Mutating a nanobody against an Actinomycetes carrier domain-containing protein

Target, a carrier domain-containing protein from Actinomycetes: MVVRERLAAMVATASDGAVTAKEALAATVPLSALGVTSLAQMRLIDAVETEFGVEIDLSGEGFDLLDDLDALERYIAASGRSGS

Starting nanobody (numbered sequentially, not by an antibody scheme): EVQLVESGGGLVQAGGSLRLFCAASGFTEPILLMAWLRQAPGKRREWVAYITLFGRTKYADSVRDRFTISRDNAKNTVSLQMNSLKPEDTAIYFCAANTGLTRGSATSEEGYRHWGQGTQVTVSS

In silico complex, binder last:
């Protein structure tokens, strides 16, 4: 299972289809510029934190993660690592 | 008209407890973020805690494990249970809210568009 594809599906769900999984995977601009609203961002944070057990701050850095699936995937991978 | 009204402030001895309440009215959109901030004499207003529409909470390090934020979405209220109070908790406590996520931080005053008038909490030694 590819995490990036899973995240794209979550974007589609959080936005009620305003941004499709295909559009999210193909994005060359921030996801918020494609129509991911503040409510959709809040839904996405909740979904990602619940599924992957990570914490996403409501800081400028947290918003950057929500706009970029590659950055979000890297964040999840780094947060999910356990010791040596 | 949008209003946030705080209550529950007062004078309390060190080690004591207080519960603050904030009632929100007049909002036509879901309140995505509700928070408490405080301003001690001579200091900048600092973030204390926030709670999201979905119940996710965050706390400043200085109050972690002593304060608990909670909200009732049906009533649009937020509360702050403050335990083990210290003199350095003395401040005016402000309720704050936002219906959008701004580029500012939820952990600073710049992240909030709606504010109450504040309620004084004084912790005596």
């Amino acid at each position: 299972m590819v995490v990036r594809e899973r995240l794209a599906a979550m974007v589609a769900t959080a936005s009620d289809g305003a941004v499709t999984a295909k559009e999210a995977l193909a994005a060359t601009v921030p996801l918020s510029a494609l129509g991911v609203t503040s409510l959709a961002q809040m839904r996405l944070i909740d979904a990602v934190e619940t599924e992957f057990g990570v914490e996403i701050d409501l800081s400028g850095e947290g918003f950057d993660l929500l706009d970029d699936l590659d950055a979000l995937e890297r964040y999840i991978a780094a947060s999910g690592r356990s010791g040596s | 008209e949008v209003q946030l009204v705080e209550s529950g402030g007062g004078l309390v001895q060190a080690g004591g407890s207080l519960r603050l309440f904030c009632a929100a009215s007049g909002f036509t959109e879901p309140i995505l973020l509700m928070a408490w901030l405080r301003q001690a004499p001579g200091k900048r207003r600092e973030w204390v805690a926030y709670i999201t529409l979905f119940g996710r909470t965050k706390y400043a390090d200085s109050v972690r494990d002593r304060f608990t934020i909670s909200r009732d979405n049906a009533k649009n209220t937020v509360s702050l249970q403050m335990n083990s109070l210290k003199p350095e908790d003395t401040a005016i406590y402000f309720c704050a809210a936002n219906t959008g996520l701004t580029r500012g931080s939820a952990t600073s005053e710049e992240g909030y568009r709606h504010w109450g008038q504040g309620t004084q909490v004084t912790v005596s030694s």

All structures and outcomes here come from computation, not from experiment.

1. Does the binder mutation Arg103→Lys damage binding to the target? Prediction: It doesn't; binding is stable. In CDR3, Arg103 only grazes the target's Gly60, Phe63 and Asp64, and lysine keeps the positive charge while still brushing the first two. The binder's Leu33 comes off target Leu58 at no evident cost. The starting design remains the current lead.

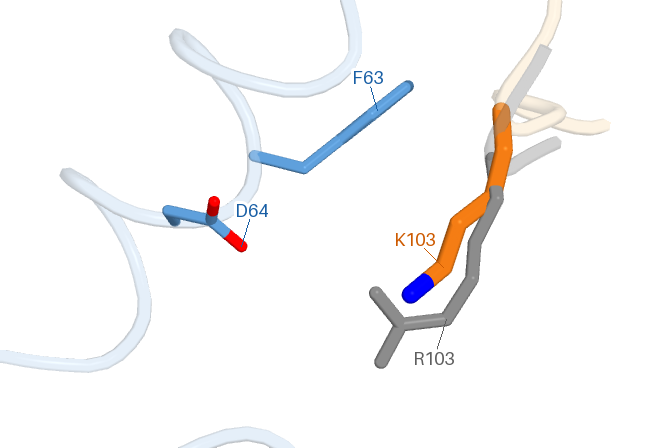
Arg103→Lys near target Phe63 and Asp64, with the old side chain gray, the new one orange and target residues blue. The close-ups each come from a single predicted structure, whose polar contacts are dashed; the discussion ignores those that don't recur across predictions.

2. What consequence does Ser105→Gln have for binding? Prediction: Essentially none. This CDR3 serine lightly touches target Leu58, and the longer glutamine also reaches Ser59 without settling against either. Binder Leu33 again leaves target Leu58. The mutation is not kept.

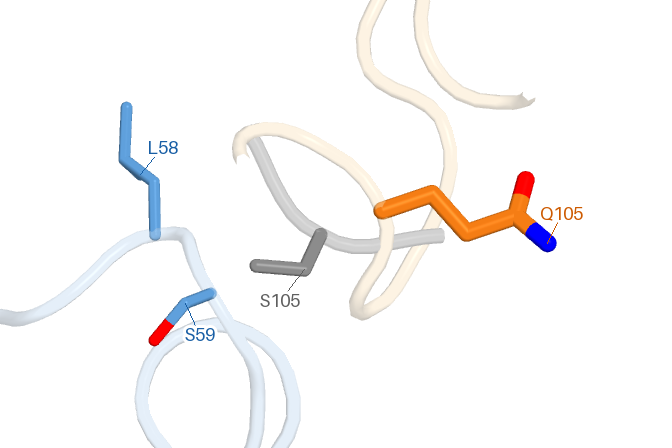
Ser105→Gln beside target Leu58 and Ser59.

3. Does the Arg56→Glu mutant bind less or more avidly than the current lead? Prediction: Less avidly. In CDR2, Arg56 lies against target Glu49 and forms a salt bridge with it. The mutant cannot be placed reliably on the target, plausibly because reversing the charge turns attraction into repulsion. Arginine stays.

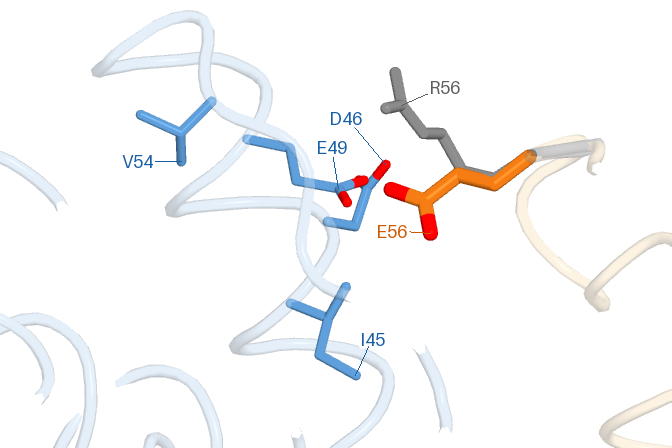
Arg56→Glu laid onto the earlier design's pose, with target Ile45, Asp46, Glu49 and Val54.

4. Would swapping the current lead for the Leu53→Tyr mutant improve binding? Prediction: No, it's a lateral change. The larger ring rests on target Leu39, which the CDR2 leucine only skims. Gains elsewhere, including a backbone hydrogen bond between binder Thr102 and target Gly60, may be offset as binder Leu101 loses its hydrogen bond to target Ser38 and its packing against Met42. Leucine is retained.

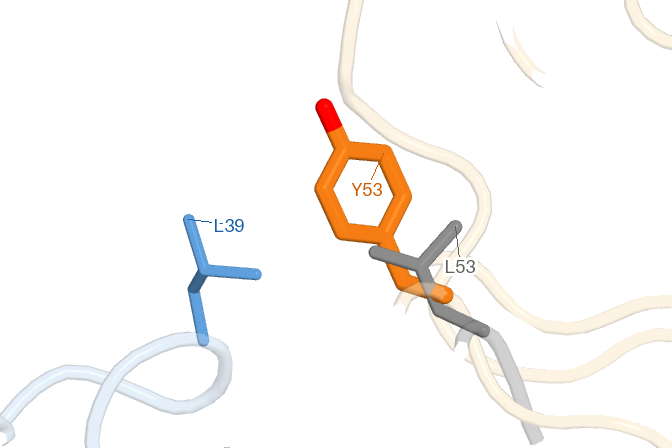
Leu53→Tyr next to target Leu39.

5. Do Leu33→Ile and Tyr50→Met together damage binding? Prediction: They don't; binding holds steady. Both original side chains, in CDR1 and CDR2 respectively, sit against target Leu58. Methionine preserves that hydrophobic contact, while isoleucine meets target Met42 instead. CDR3 trades a hydrogen bond with target Ser38 for one with Gly60. Neither mutation is carried forward.

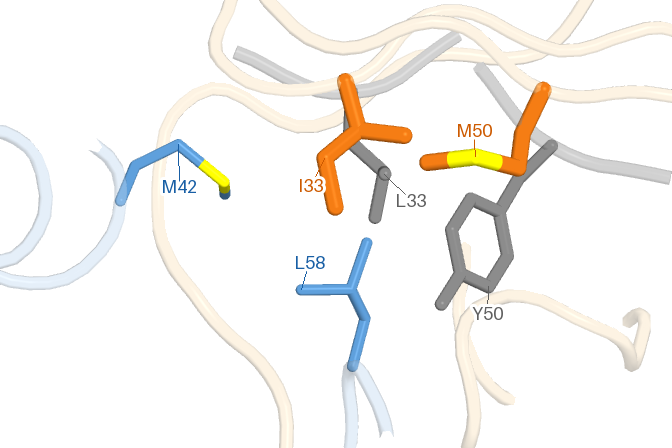
Leu33→Ile and Tyr50→Met with target Met42 and Leu58.

6. What do Leu32→Thr and Arg56→Tyr together do to binding? Prediction: Binding becomes weaker. In the current lead, CDR1's Leu32 covers target Ser38 and Leu39, and Arg56 pairs with target Glu49. The mutant has no dependable modelled position and is dropped. Loss of the salt bridge is a likely cause, given mutant 3, but the smaller, more polar threonine may also contribute.

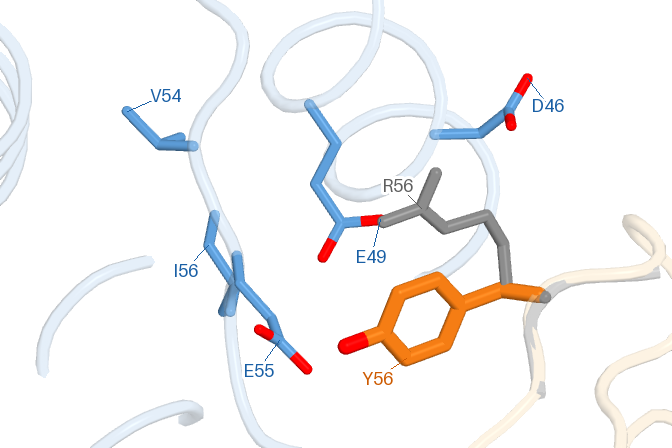
Arg56→Tyr laid onto the earlier design's pose, with target Asp46, Glu49, Val54, Glu55 and Ile56.

7. Does the mutant carrying Thr102→Gln and Ser105→Ile bind less or more avidly than the current lead? Prediction: About equally avidly. Both CDR3 positions stay peripheral: residue 102 grazes target Phe63 either way, and Ile105 adds only glancing contact with target Gly60 and Phe63. A new hydrogen bond from binder Tyr50 to the backbone of target Leu58 brings no net benefit. The current lead stands.

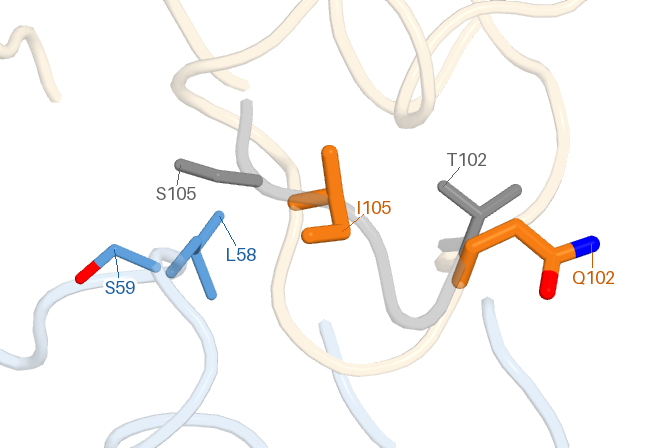
Ser105→Ile and Thr102→Gln with target Leu58 and Ser59.

8. Would adopting Thr52→Arg improve on the current lead? Prediction: Yes, an improvement. The short CDR2 threonine leans on target Met42. Arginine keeps that contact, extends to target Leu58 and forms salt bridges with Asp46 and Glu49. It probably suits this site because its long stem lies along hydrophobic residues while its charged tip reaches acids on the target helix. Binder Ser105 also gains a hydrogen bond to the backbone of target Ser59. This mutant becomes the current lead.

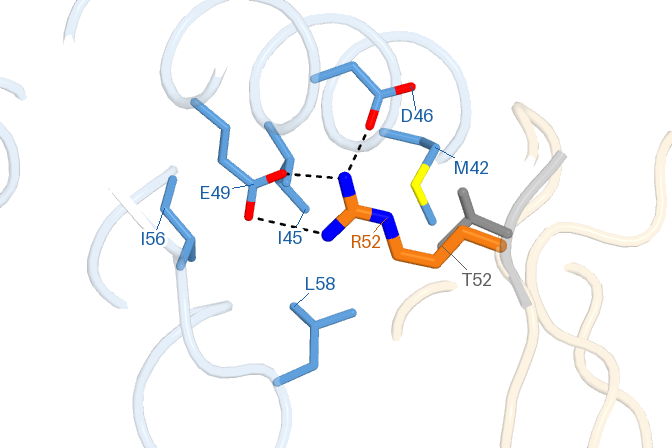
Thr52→Arg among target Met42, Ile45, Asp46, Glu49, Ile56 and Leu58.

9. Does Ala106→Leu harm binding? Prediction: It doesn't; binding is stable. In CDR3, Ala106 nestles against target Leu58, and their backbones share a hydrogen bond. Leucine keeps the packing but loses the bond, and binder Tyr50 also leaves target Leu58. The extra hydrophobic surface may compensate. Alanine stays.

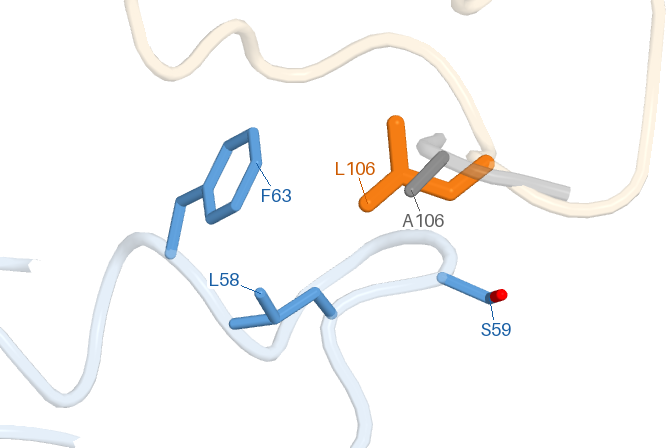
Ala106→Leu beside target Leu58, Ser59 and Phe63.

10. What consequence does Tyr50→Arg have for binding? Prediction: None to speak of. Tyrosine rests on target Leu58, whereas arginine finds no lasting partner. Binder Leu32 lets go of target Ser38 and Leu39, but binder Arg52 gains contact with target Ile45 and a hydrogen bond to the Ile56 backbone, perhaps balancing the losses. The mutation is set aside.

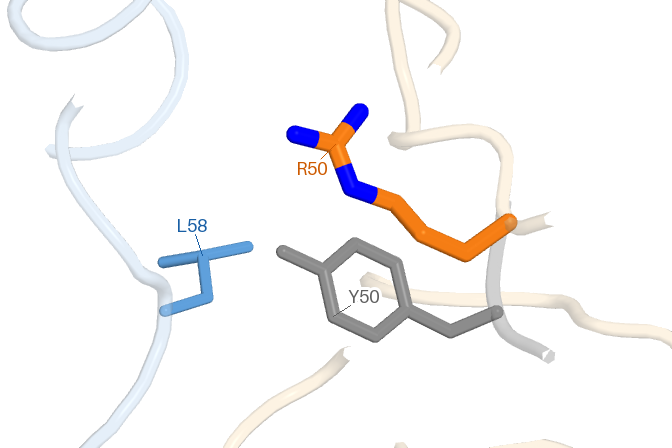
Tyr50→Arg with target Leu58.

11. With Tyr50→Trp and Lys58→Arg, does the nanobody bind less or more avidly than the current lead? Prediction: Less avidly. Tryptophan gives up tyrosine's contact with target Leu58, and the salt bridge from binder position 58, also in CDR2, moves from target Asp57 to Glu55. CDR3 loses contacts with target Met42 and Ser59. The bulky ring may fit poorly, but neither mutation is tested alone, and both are discarded.

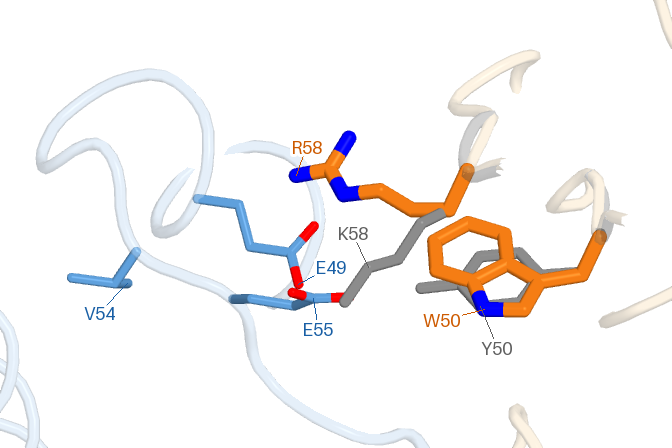
Lys58→Arg and Tyr50→Trp, with the old binder laid onto the new pose, near target Glu49, Val54 and Glu55.

12. Would switching to the Arg56→Lys mutant improve binding? Prediction: No, it's a sideways move. Lysine keeps the salt bridge with target Glu49, though not arginine's packing there or its hydrogen bond to target Thr50. Alongside mutants 3 and 6, this suggests that positive charge is what matters most here. Arginine is retained.

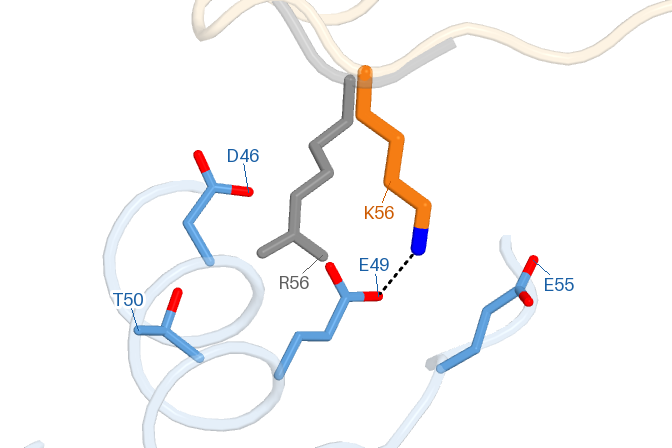
Arg56→Lys with target Asp46, Glu49, Thr50 and Glu55.

13. Does Ser105→Ile by itself damage binding? Prediction: It doesn't; binding stays level. Without a hydroxyl, isoleucine cannot reproduce serine's hydrogen bond to the backbone of target Ser59, but it still lies against that residue. The bond appears dispensable, and the current lead is unchanged.

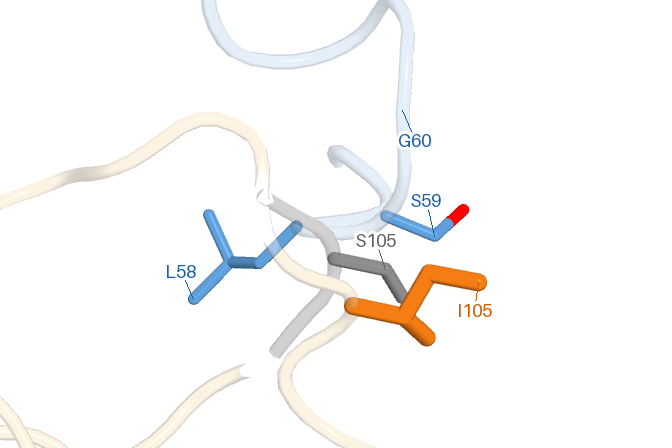
Ser105→Ile beside target Leu58, Ser59 and Gly60.

14. What effect does Tyr50→Asp have on binding? Prediction: Binding becomes weaker. Aspartate loses the contact with target Leu58, the nanobody shifts, and its Leu32 leaves target Ser38 and Leu39. Arginine at position 50 loses these same contacts without penalty, so the likelier problem is a negative charge facing an acidic target surface. Tyrosine stays.

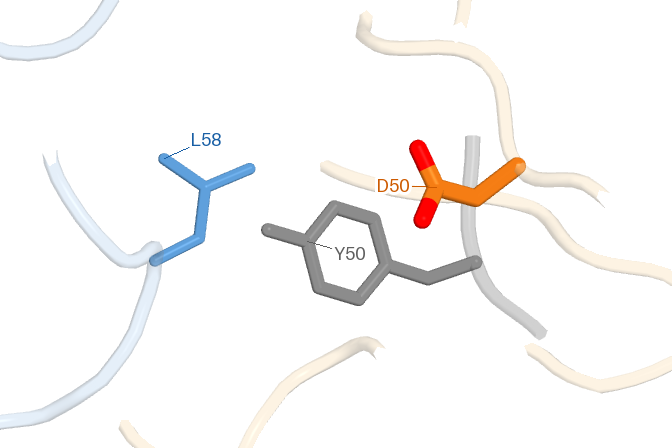
Tyr50→Asp with target Leu58.

15. Does the Asn98→Asp mutant bind less or more avidly than the current lead? Prediction: More avidly. Neither side chain at this CDR3 position makes sustained contact with the target, and binder Ser105 loses its hydrogen bond to target Ser59. The contacts do not explain the gain, although an effect on the loop's own shape is conceivable. This mutant, which also carries Arg52, becomes the current lead.

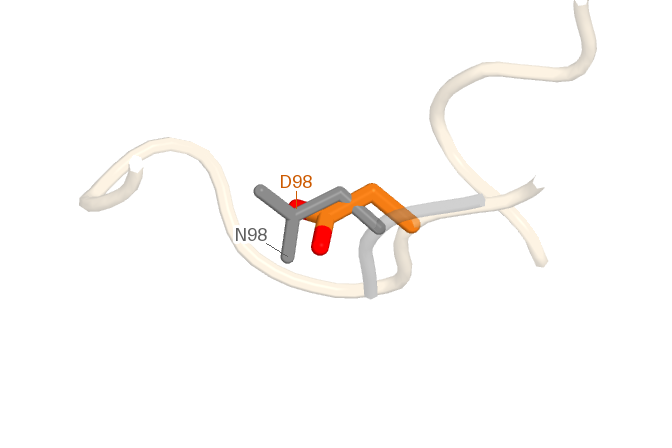
Asn98→Asp, with no target residue close enough to draw.

16. Would adding Thr99→Tyr and Arg103→Leu improve the current lead? Prediction: No, a large setback. In CDR3, residue 99 only skims target Ser38 before and after, while Leu103 loses arginine's faint contact with target Phe63. Elsewhere, binder Lys58 loses a salt bridge to target Glu55, and binder Leu101 its backbone hydrogen bond to target Ser38. Either added bulk or the loss of positive charge could be responsible. Neither mutation is kept.

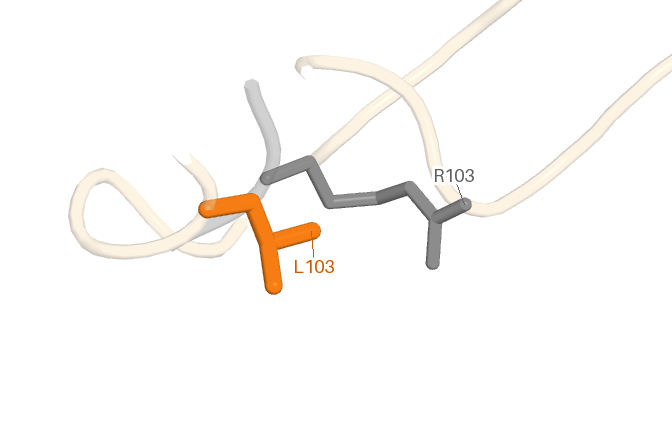
Arg103→Leu, with no target residue near enough to show.

17. Do Gly100→Val and Gly104→Tyr together damage binding? Prediction: They don't; binding improves. Val100 merely brushes target Ser38, as glycine does, and Tyr104 extends a light touch on target Leu58 to Ser59. Their CDR3 neighbours gain more: Leu101 settles against target Ser38, and Arg103 forms a backbone-to-backbone hydrogen bond with target Gly60. Binder Arg56 also gains a hydrogen bond to target Thr50. Replacing flexible glycines may steady the loop, though neither mutation can be credited separately. Both are kept.

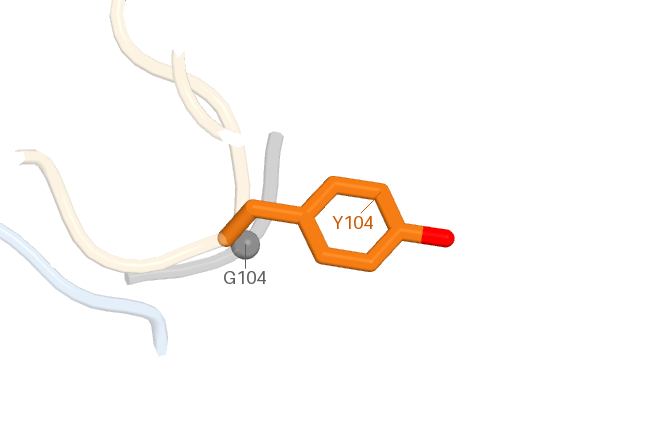
Gly104→Tyr, with no target residue within drawing range.

The best design overall combines Thr52→Arg, Asn98→Asp, Gly100→Val and Gly104→Tyr. It is predicted to bind far better than the starting nanobody, with moderate confidence in the modelled interface.

Final sequence: EVQLVESGGGLVQAGGSLRLFCAASGFTEPILLMAWLRQAPGKRREWVAYIRLFGRTKYADSVRDRFTISRDNAKNTVSLQMNSLKPEDTAIYFCAADTVLTRYSATSEEGYRHWGQGTQVTVSS

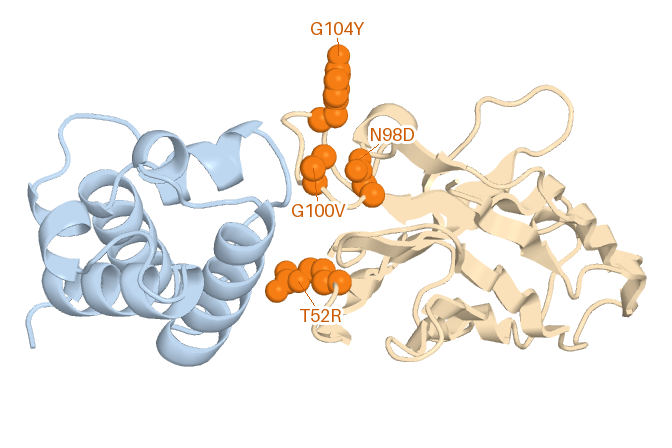
The final complex, with the target pale blue, the binder pale orange and side chains that differ from the start as orange spheres.

The predictions favor a binder that meets this target's acidic residues with long, positively charged CDR2 side chains. Binder Arg52 pairs with target Asp46 and Glu49, arginine or lysine at position 56 with target Glu49, and binder Lys58 with target Glu55 and Asp57. Beside them, the binder's hydrophobic Leu32, Leu33, Tyr50, Phe54, Leu101 and Ala106 cover the target's Leu39, Met42, Leu58 and Phe63.

In CDR3, the favored design uses the backbone at positions 101, 103 and 106 to hydrogen-bond with target Ser38, Gly60 and Leu58, and its Arg103 also pairs with target Asp64. Binder Asp98 and the Val100 and Tyr104 pair appear to help indirectly, while larger side chains at 53, 105 and 106 bring no predicted gain. The predictions argue against acidic residues at binder positions 50 and 56. They also disfavor Trp50 combined with Arg58, Thr32 with Tyr56, and especially Tyr99 with Leu103, the last two pairs each removing an arginine that faces the target.